# Tuning a minibinder against a phage terminase subunit

The target was a putative terminase endonuclease subunit of bacteriophage origin, from Enterobacteriaceae, or possibly one domain of it: MPTPMQRQRARQMDEHRAALMTRTDGSAISTESQHIKLLALDNDIRQLHNMELLSDKLEFKRNTLLPRWLPHAQAYLEGERVYQNPILVYCIIWLFDTGQFEMALRWADIAIEQGQKTPENFKSELPTFVAHFILEWAETEAERGNSIAPYFQQVFEKNP

The starting design was a minibinder of 63 residues: MNPNFSPSLRRVEAAAEMLLDLMERYMSGKDYSDLAASYERTLRTGDMEDAKELIRLLKEAVA

Backbone model:
């Protein structure tokens, strides 16, 4: 629901972050640290993939994956270099999956502007992927406006 | 924006606006005329049936 002023404020924040990200200090150590983090991320993704129950996957995303990786994604966004960062992209996906749409949309807008790619096993580019999340949200809201049943079921089910 | 929109309709309108912005920035070359007309109609009427038609058009455009 961004108003024109909210859009301007978001763009101003993005411009500030972009300026910080284009400043170069030539840190090779950051590249090595990122590689090690990506190995740890792969291990977490394999663990997530091996889970059978959606509820277990959601609990793992909410209570383990996001607390572990959000600080790294946030540090990337506050840093000065722009580079392909699967940590950021996975965090955005998990924010959507766990219903944290406001942060997910803000970070997605930044990630799309940076040209971030979806993970290798995904078929869609990031803008298309984000569009599908927004469409799903819109459809849910439209159904809520037509019927008490989805709303009524939501009130009585903690884990829809 | 019509200040009398229901909360659900406001959220559908916001989602449509976000999608149109994404399409304009990253899916250039598409003909937006039907989408723009549907969006303007939805804003004018505040009718959920118009909003659903807009969602249908957006799904076709993204697919």
């Amino acid at each position: 629901m961004p108003t024109p002023m909210q859009r301007q404020r978001a763009r101003q924040m993005d411009e500030h972050r972009a300026a910080l990200m284009t400043r170069t200090d030539g840190s090779a150590i950051s590249t090595e640290s990122q590689h090690i983090k990506l190995l740890a991320l792969d291990n977490d993704i394999r663990q997530l993939h091996n889970m059978e129950l959606l509820s277990d996957k959601l609990e793992f995303k909410r209570n383990t994956l996001l607390p572990r990786w959000l600080p790294h994604a946030q540090a990337y966004l506050e840093g000065e270099r722009v580079y392909q960062n699967p940590i950021l992209v996975y965090c955005i996906i998990w924010l959507f999956d766990t219903g944290q749409f406001e942060m997910a949309l803000r970070w997605a807008d930044i990630a799309i502007e940076q040209g971030q790619k979806t993970p290798e096993n995904f078929k869609s580019e990031l803008p298309t992927f984000v569009a599908h999340f927004i469409l799903e949200w819109a459809e849910t809201e439209a159904e809520r406006g037509n019927s008490i049943a989805p709303y009524f079921q939501q009130v009585f089910e903690k884990n829809p | 924006m019509n200040p009398n929109f229901s909360p659900s309709l406001r959220r559908v309108e916001a989602a449509a606006e976000m999608l149109l912005d994404l399409m304009e920035r990253y899916m250039s070359g598409k003909d937006y005329s039907d989408l723009a007309a549907s969006y303007e109609r939805t804003l004018r009427t505040g009718d959920m049936e118009d909003a659903k038609e807009l969602i249908r058009l957006l799904k076709e455009a993204v697919a």

The site was mostly helical, with nonpolar target residues such as A131, I134, L135 and A138 lying alongside the acidic D109, E113, E139 and E141. The binder met it with helices 1 and 3. All structures and binding outcomes here came from computation, not measurement. Each design was made from the best one so far, called the template.

## The nonpolar faces of helices 1 and 3

Against the starting template, S8->L with V62->Q was predicted to give a poorer binder. S8 in helix 1 had only grazed the target, while V62 in helix 3 had rested on target A131 and L135. The variant could not be placed reliably, but a polar amide may have suited that patch less well than valine.

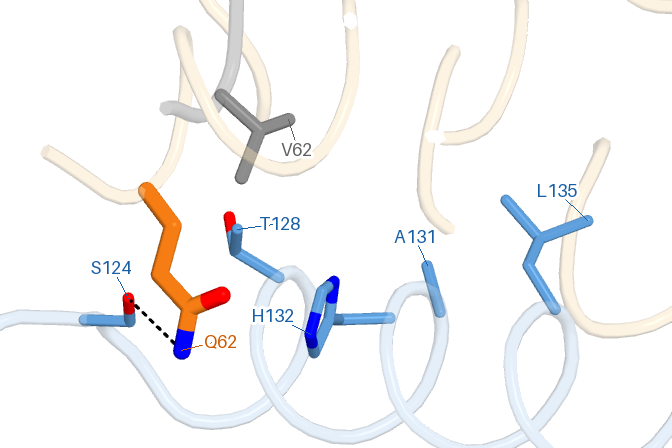
V62->Q near target A131, H132 and L135, with the old side chain gray, the new one orange and target residues blue. Dashes in these pictures mark polar contacts in a single prediction; the discussion ignores those that don't recur across predictions.

The design with A15->E and D21->N, both in helix 1, performed worse than the template in the predictions. A15 had sat against target W137 and A138, whereas D21 had no stable partner. No dependable complex emerged, though crowding a charge into alanine's small space was a plausible cost.

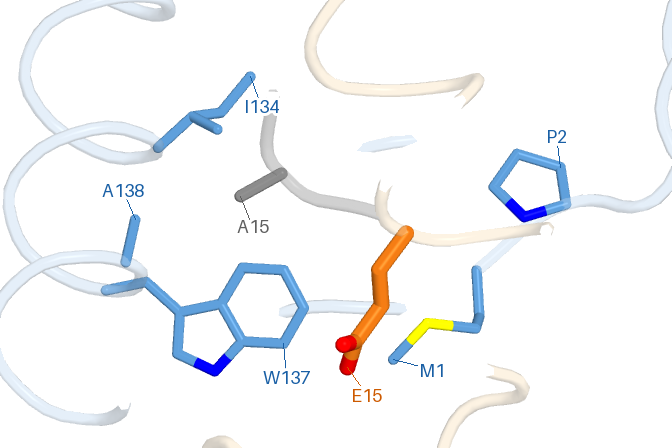
A15->E laid onto the template's pose, near target I134, W137 and A138.

Following R10->K and L19->E in helix 1, predicted binding was reduced. R10 had made no lasting contact, but L19 had lain against target A131, I134 and L135. The new binding mode was uncertain. A carboxylate there would presumably lose water without gaining a polar partner.

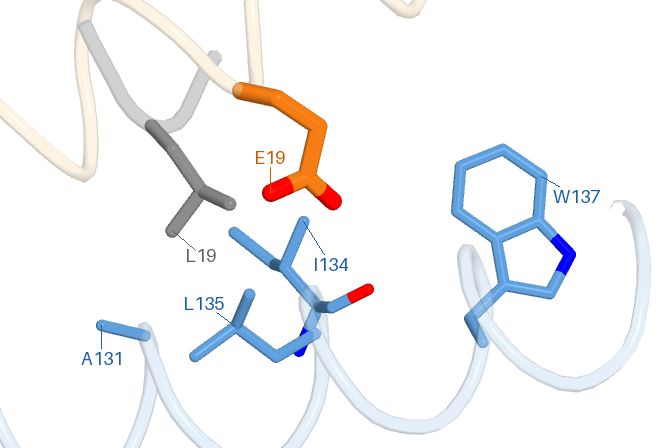
L19->E laid onto the template's pose, beside target A131, I134 and L135.

Against the template, E13->D with I55->N likely lost on binding. E13 in helix 1 had not engaged the target, while I55 in helix 3 had covered target A138. Losing that nonpolar cover could explain the result, although there was no trustworthy structure to check.

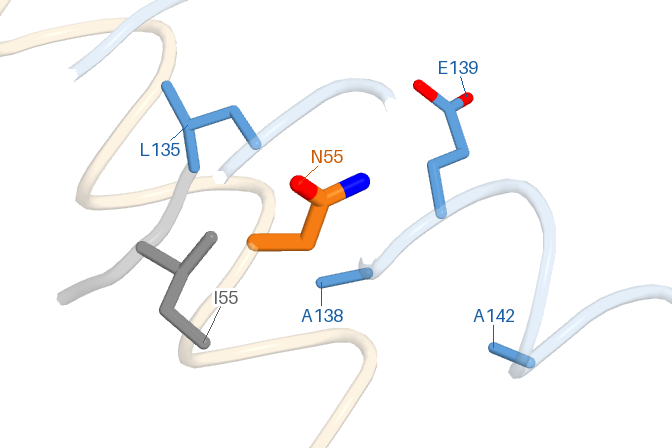
I55->N with target L135, A138, E139 and A142.

Pairing I55->F with V62->Q was also predicted to weaken binding. Both edits altered helix 3 side chains that had met nonpolar target residues, and the new arrangement was unresolved. V62->Q had now appeared in two poorer designs, but never alone, so the bulky phenylalanine could also have been responsible.

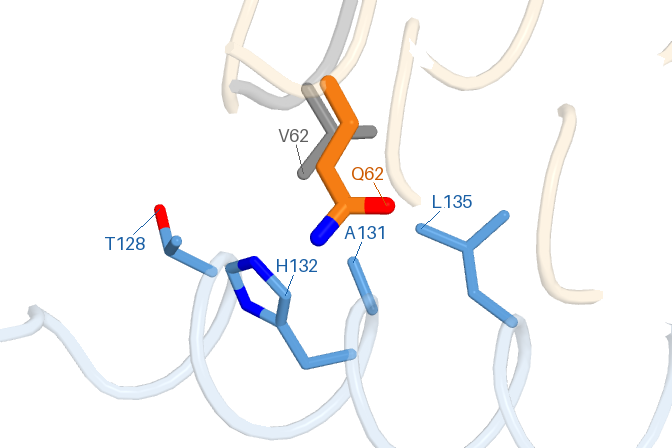
V62->Q laid onto the template's pose, near target T128, A131 and L135.

## The acidic borders of the site

The design with R11->N and K59->H performed about on par with the template in the modelling. In helix 1, N11 replaced a salt bridge to target E141 with a hydrogen bond and let go of target W137. In helix 3, H59 stayed on target L135 but lacked the bridge to target E139. Elsewhere, binder M27 reached target P127 and binder K52 left target A142. Neither bridge seemed essential, and the starting design remained the template.

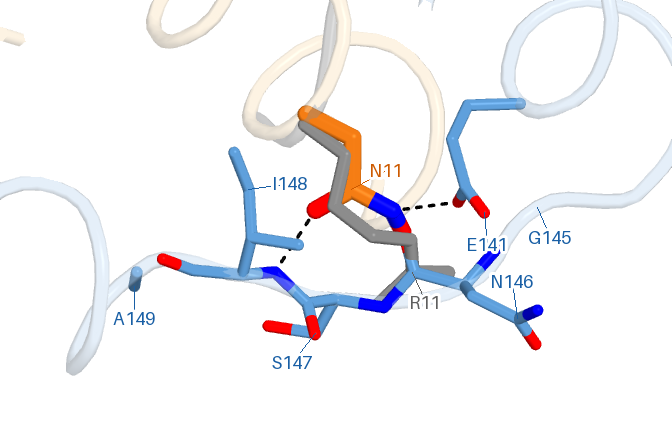
R11->N near target E141, G145 and N146, with the old binder laid onto the new pose.

Following E13->L and M18->K in helix 1, predicted binding was greatly enhanced. Position 13 held no steady contact before or after. M18 had leaned on target L105, whereas K18 formed a salt bridge with target D109, which binder R25 gave up. A better placed positive charge was the likeliest explanation, though leucine also favors helices and neither edit was tested alone. Both were carried forward.

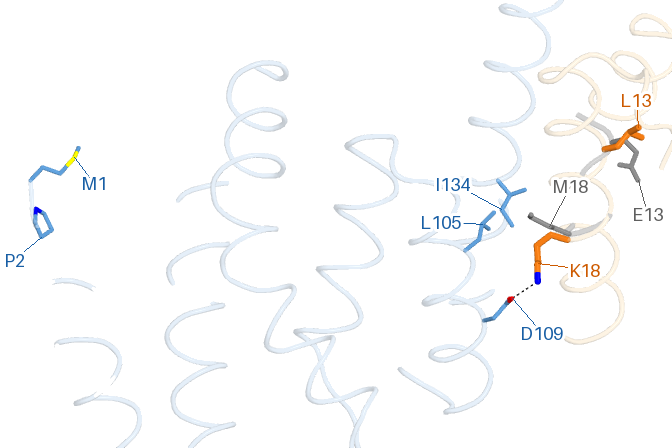
M18->K and E13->L, with target L105, D109 and I134.

## The end of helix 1

Against this new template, Y26->I likely lost on binding. Y26 had touched target I112 and P127 and hydrogen bonded to target E113. Isoleucine, shorter and without a hydroxyl, kept only P127. Binder R25 also lost its salt bridge to target E113, and binder M27 left target T128, suggesting that tyrosine helped seat its neighbors.

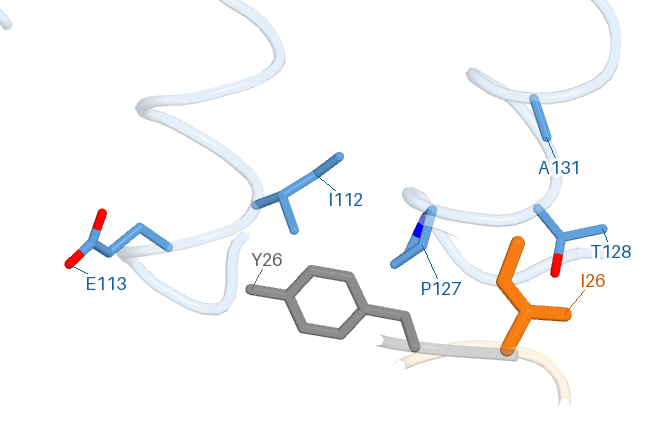
Y26->I with target I112, E113, P127 and T128.

A15->F with Y26->L was predicted to leave a poorer binder than the template. F15 extended its contacts from target W137 to I134 and A138, while binder R11 came off W137. L26 retained only target P127, and binder R25 and M27 suffered the same losses as with isoleucine. Whether phenylalanine helped or hurt could not be separated from those losses.

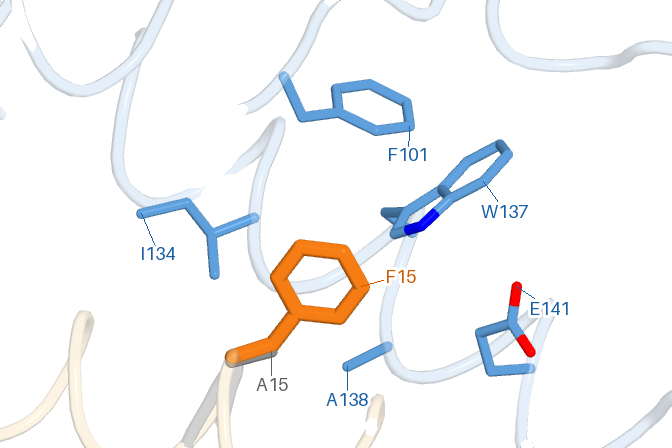
A15->F near target I134, W137 and A138, with the old binder laid onto the new pose.

## In and around the central patch

The L57->R design performed much like the template in the predictions and was not kept. Neither side chain at this helix 3 position made steady contact, so the added charge apparently gained nothing from the target's acidic residues.

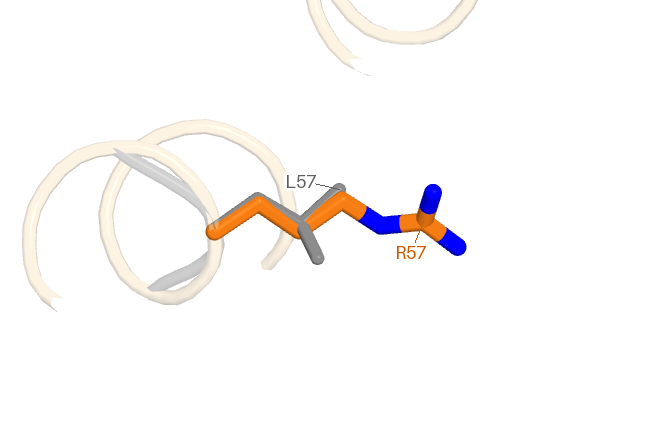
L57->R with the old binder laid onto the new pose and no target residue close enough to draw.

Following L19->A, computed binding was enhanced. Leucine in helix 1 had touched target A131 and L135, and alanine kept only L135. On helix 3, binder L58 gained contact with target L135, and binder K59 gained a salt bridge to target E136 while losing its packing against target E139. Binder K52 lost a hydrogen bond to target N146. Alanine may have let the helices settle differently without burying a charge, as glutamate would have. This design became the template.

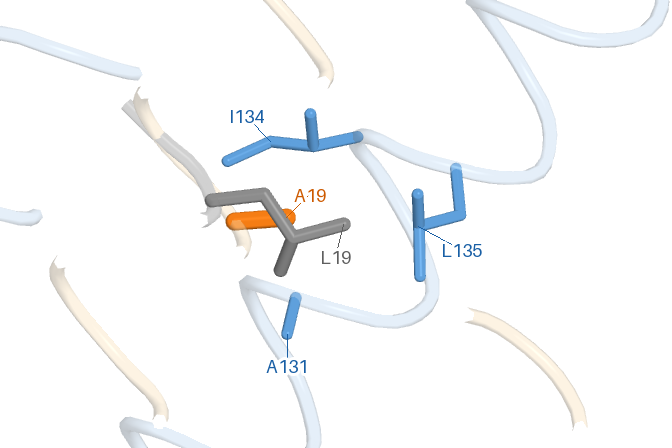
L19->A beside target A131, I134 and L135.

## The two ends of the interface

Against the template, V12->E with A63->L likely lost heavily on binding. V12 in helix 1 had nestled against target E141 and A142, while the binder's terminal A63 had just brushed target H132. No reliable placement was found, but repulsion between the new glutamate and target E141 was a reasonable suspect.

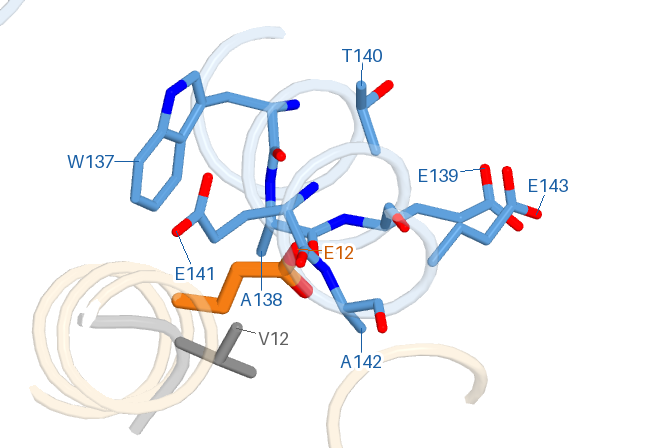
V12->E laid onto the template's pose, near target A138, E141 and A142.

Y26->L on its own was predicted to give a weaker binder than the template. Leucine touched target E125, P127 and T128 but gave up target I112 and the hydrogen bond to target E113. Binder R25 picked up I112 and binder K59 regained packing on target E139, while binder M27 lost T128. As with isoleucine, an aliphatic side chain seemed an incomplete substitute for tyrosine's ring and hydroxyl.

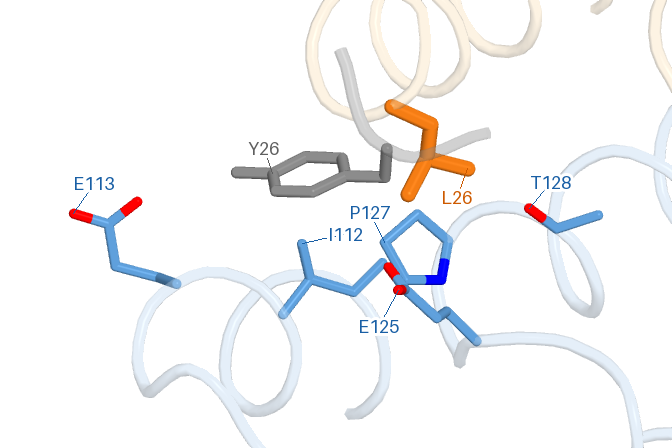
Y26->L with target I112, E113, E125, P127 and T128.

## Along the two contact helices

The design with L22->F and K59->R performed far worse than the template in the modelling. In helix 1, F22 kept target V130 but traded target A131 for I112 and I134. In helix 3, R59 bridged to target E139 but lost target L135 and E136. Binder A19 shifted from target L135 to I134, and binder K18 ceded target D109 to binder R25. The larger side chains may have pushed the interface out of register.

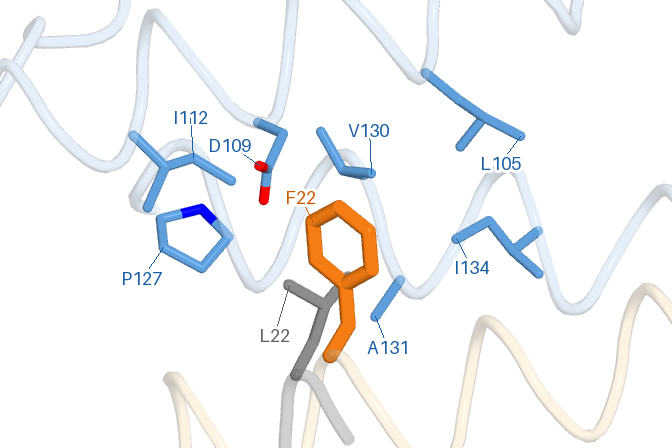
L22->F among target D109, I112, V130, A131 and I134.

Following K18->R and L58->K, predicted binding was sharply reduced. K18 had paired with target D109 and lain along target I134, and L58 had covered target L135. With no credible complex to inspect, either a charge against L135 or a poor fit for arginine's broader tip could have been the cause.

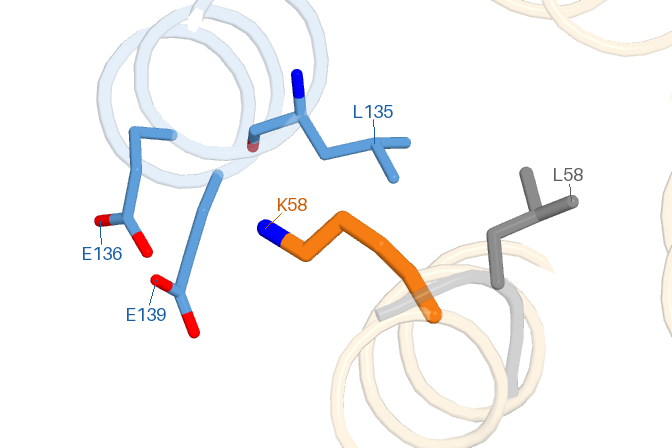
L58->K laid onto the template's pose, near target L135, E136 and E139.

Against the template, L22->P with M48->F likely lost by a wide margin. L22 had sat on target V130 and A131, and M48 in helix 3 on target A142. The variant's position was uncertain. Proline lacks the backbone NH that a helix needs and may have distorted helix 1, though phenylalanine's bulk could have contributed.

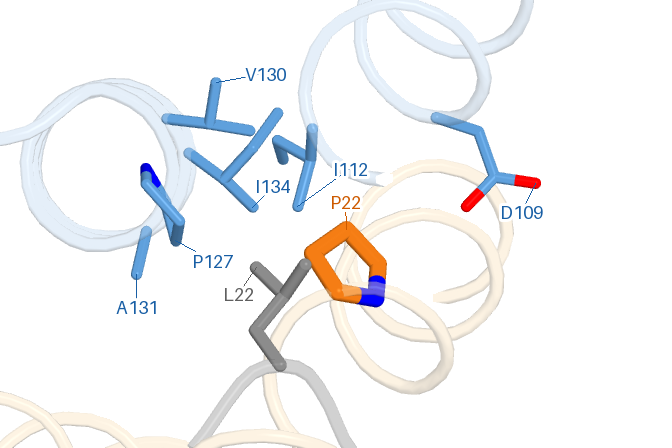
L22->P with target I112, V130, A131 and I134.

K52->R with L58->M, both in helix 3, was predicted to make a better binder than the template. R52 stayed against target A142 and added a hydrogen bond to its backbone. M58 preserved the contact with target L135, and binder K59 regained packing on target E139. Arginine's reach and methionine's nonpolar flexibility may each have helped, and both edits were kept.

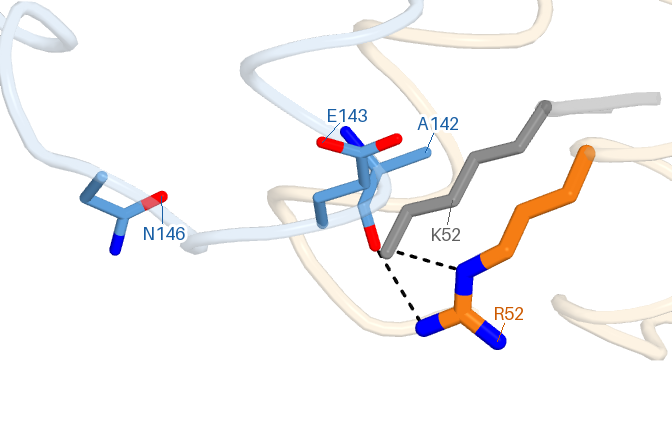
K52->R with target A142, E143 and N146.

## The whole interface

The best design carried E13->L, M18->K, L19->A, K52->R and L58->M, and was predicted to bind far better than the start, with a confidently modelled interface. Its sequence was: MNPNFSPSLRRVLAAAEKALDLMERYMSGKDYSDLAASYERTLRTGDMEDARELIRLMKEAVA

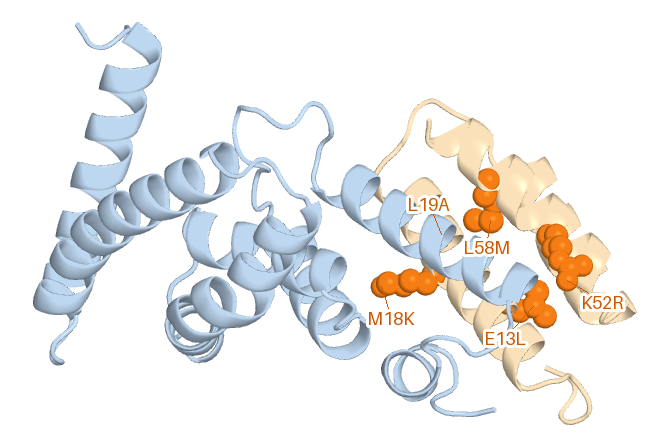
The final complex, with the target pale blue, the binder pale orange and side chains that differ from the start as orange spheres.

The predictions favored a nonpolar center, with binder A19, I55, M58 and V62 around target L135, binder L22 on target V130 and A131, and binder A15 on target W137. Alanine did better than leucine at position 19. At one end, binder V12, M48 and R52 gathered on target A142. At the other, binder Y26 was preferred to isoleucine or leucine and lay on target I112 and P127, although its hydrogen bond was absent from the final model.

Around that center, the favored designs set positive side chains against target acids. Binder K18, paired with target D109, came with the one large gain, while the bridges from binder R11 and K59 appeared more replaceable. The predictions disfavored designs with acidic residues at binder positions 12, 15 or 19, polar or charged ones at 55, 58 or 62, and proline or phenylalanine at 22, though each of these cautions rested on paired edits.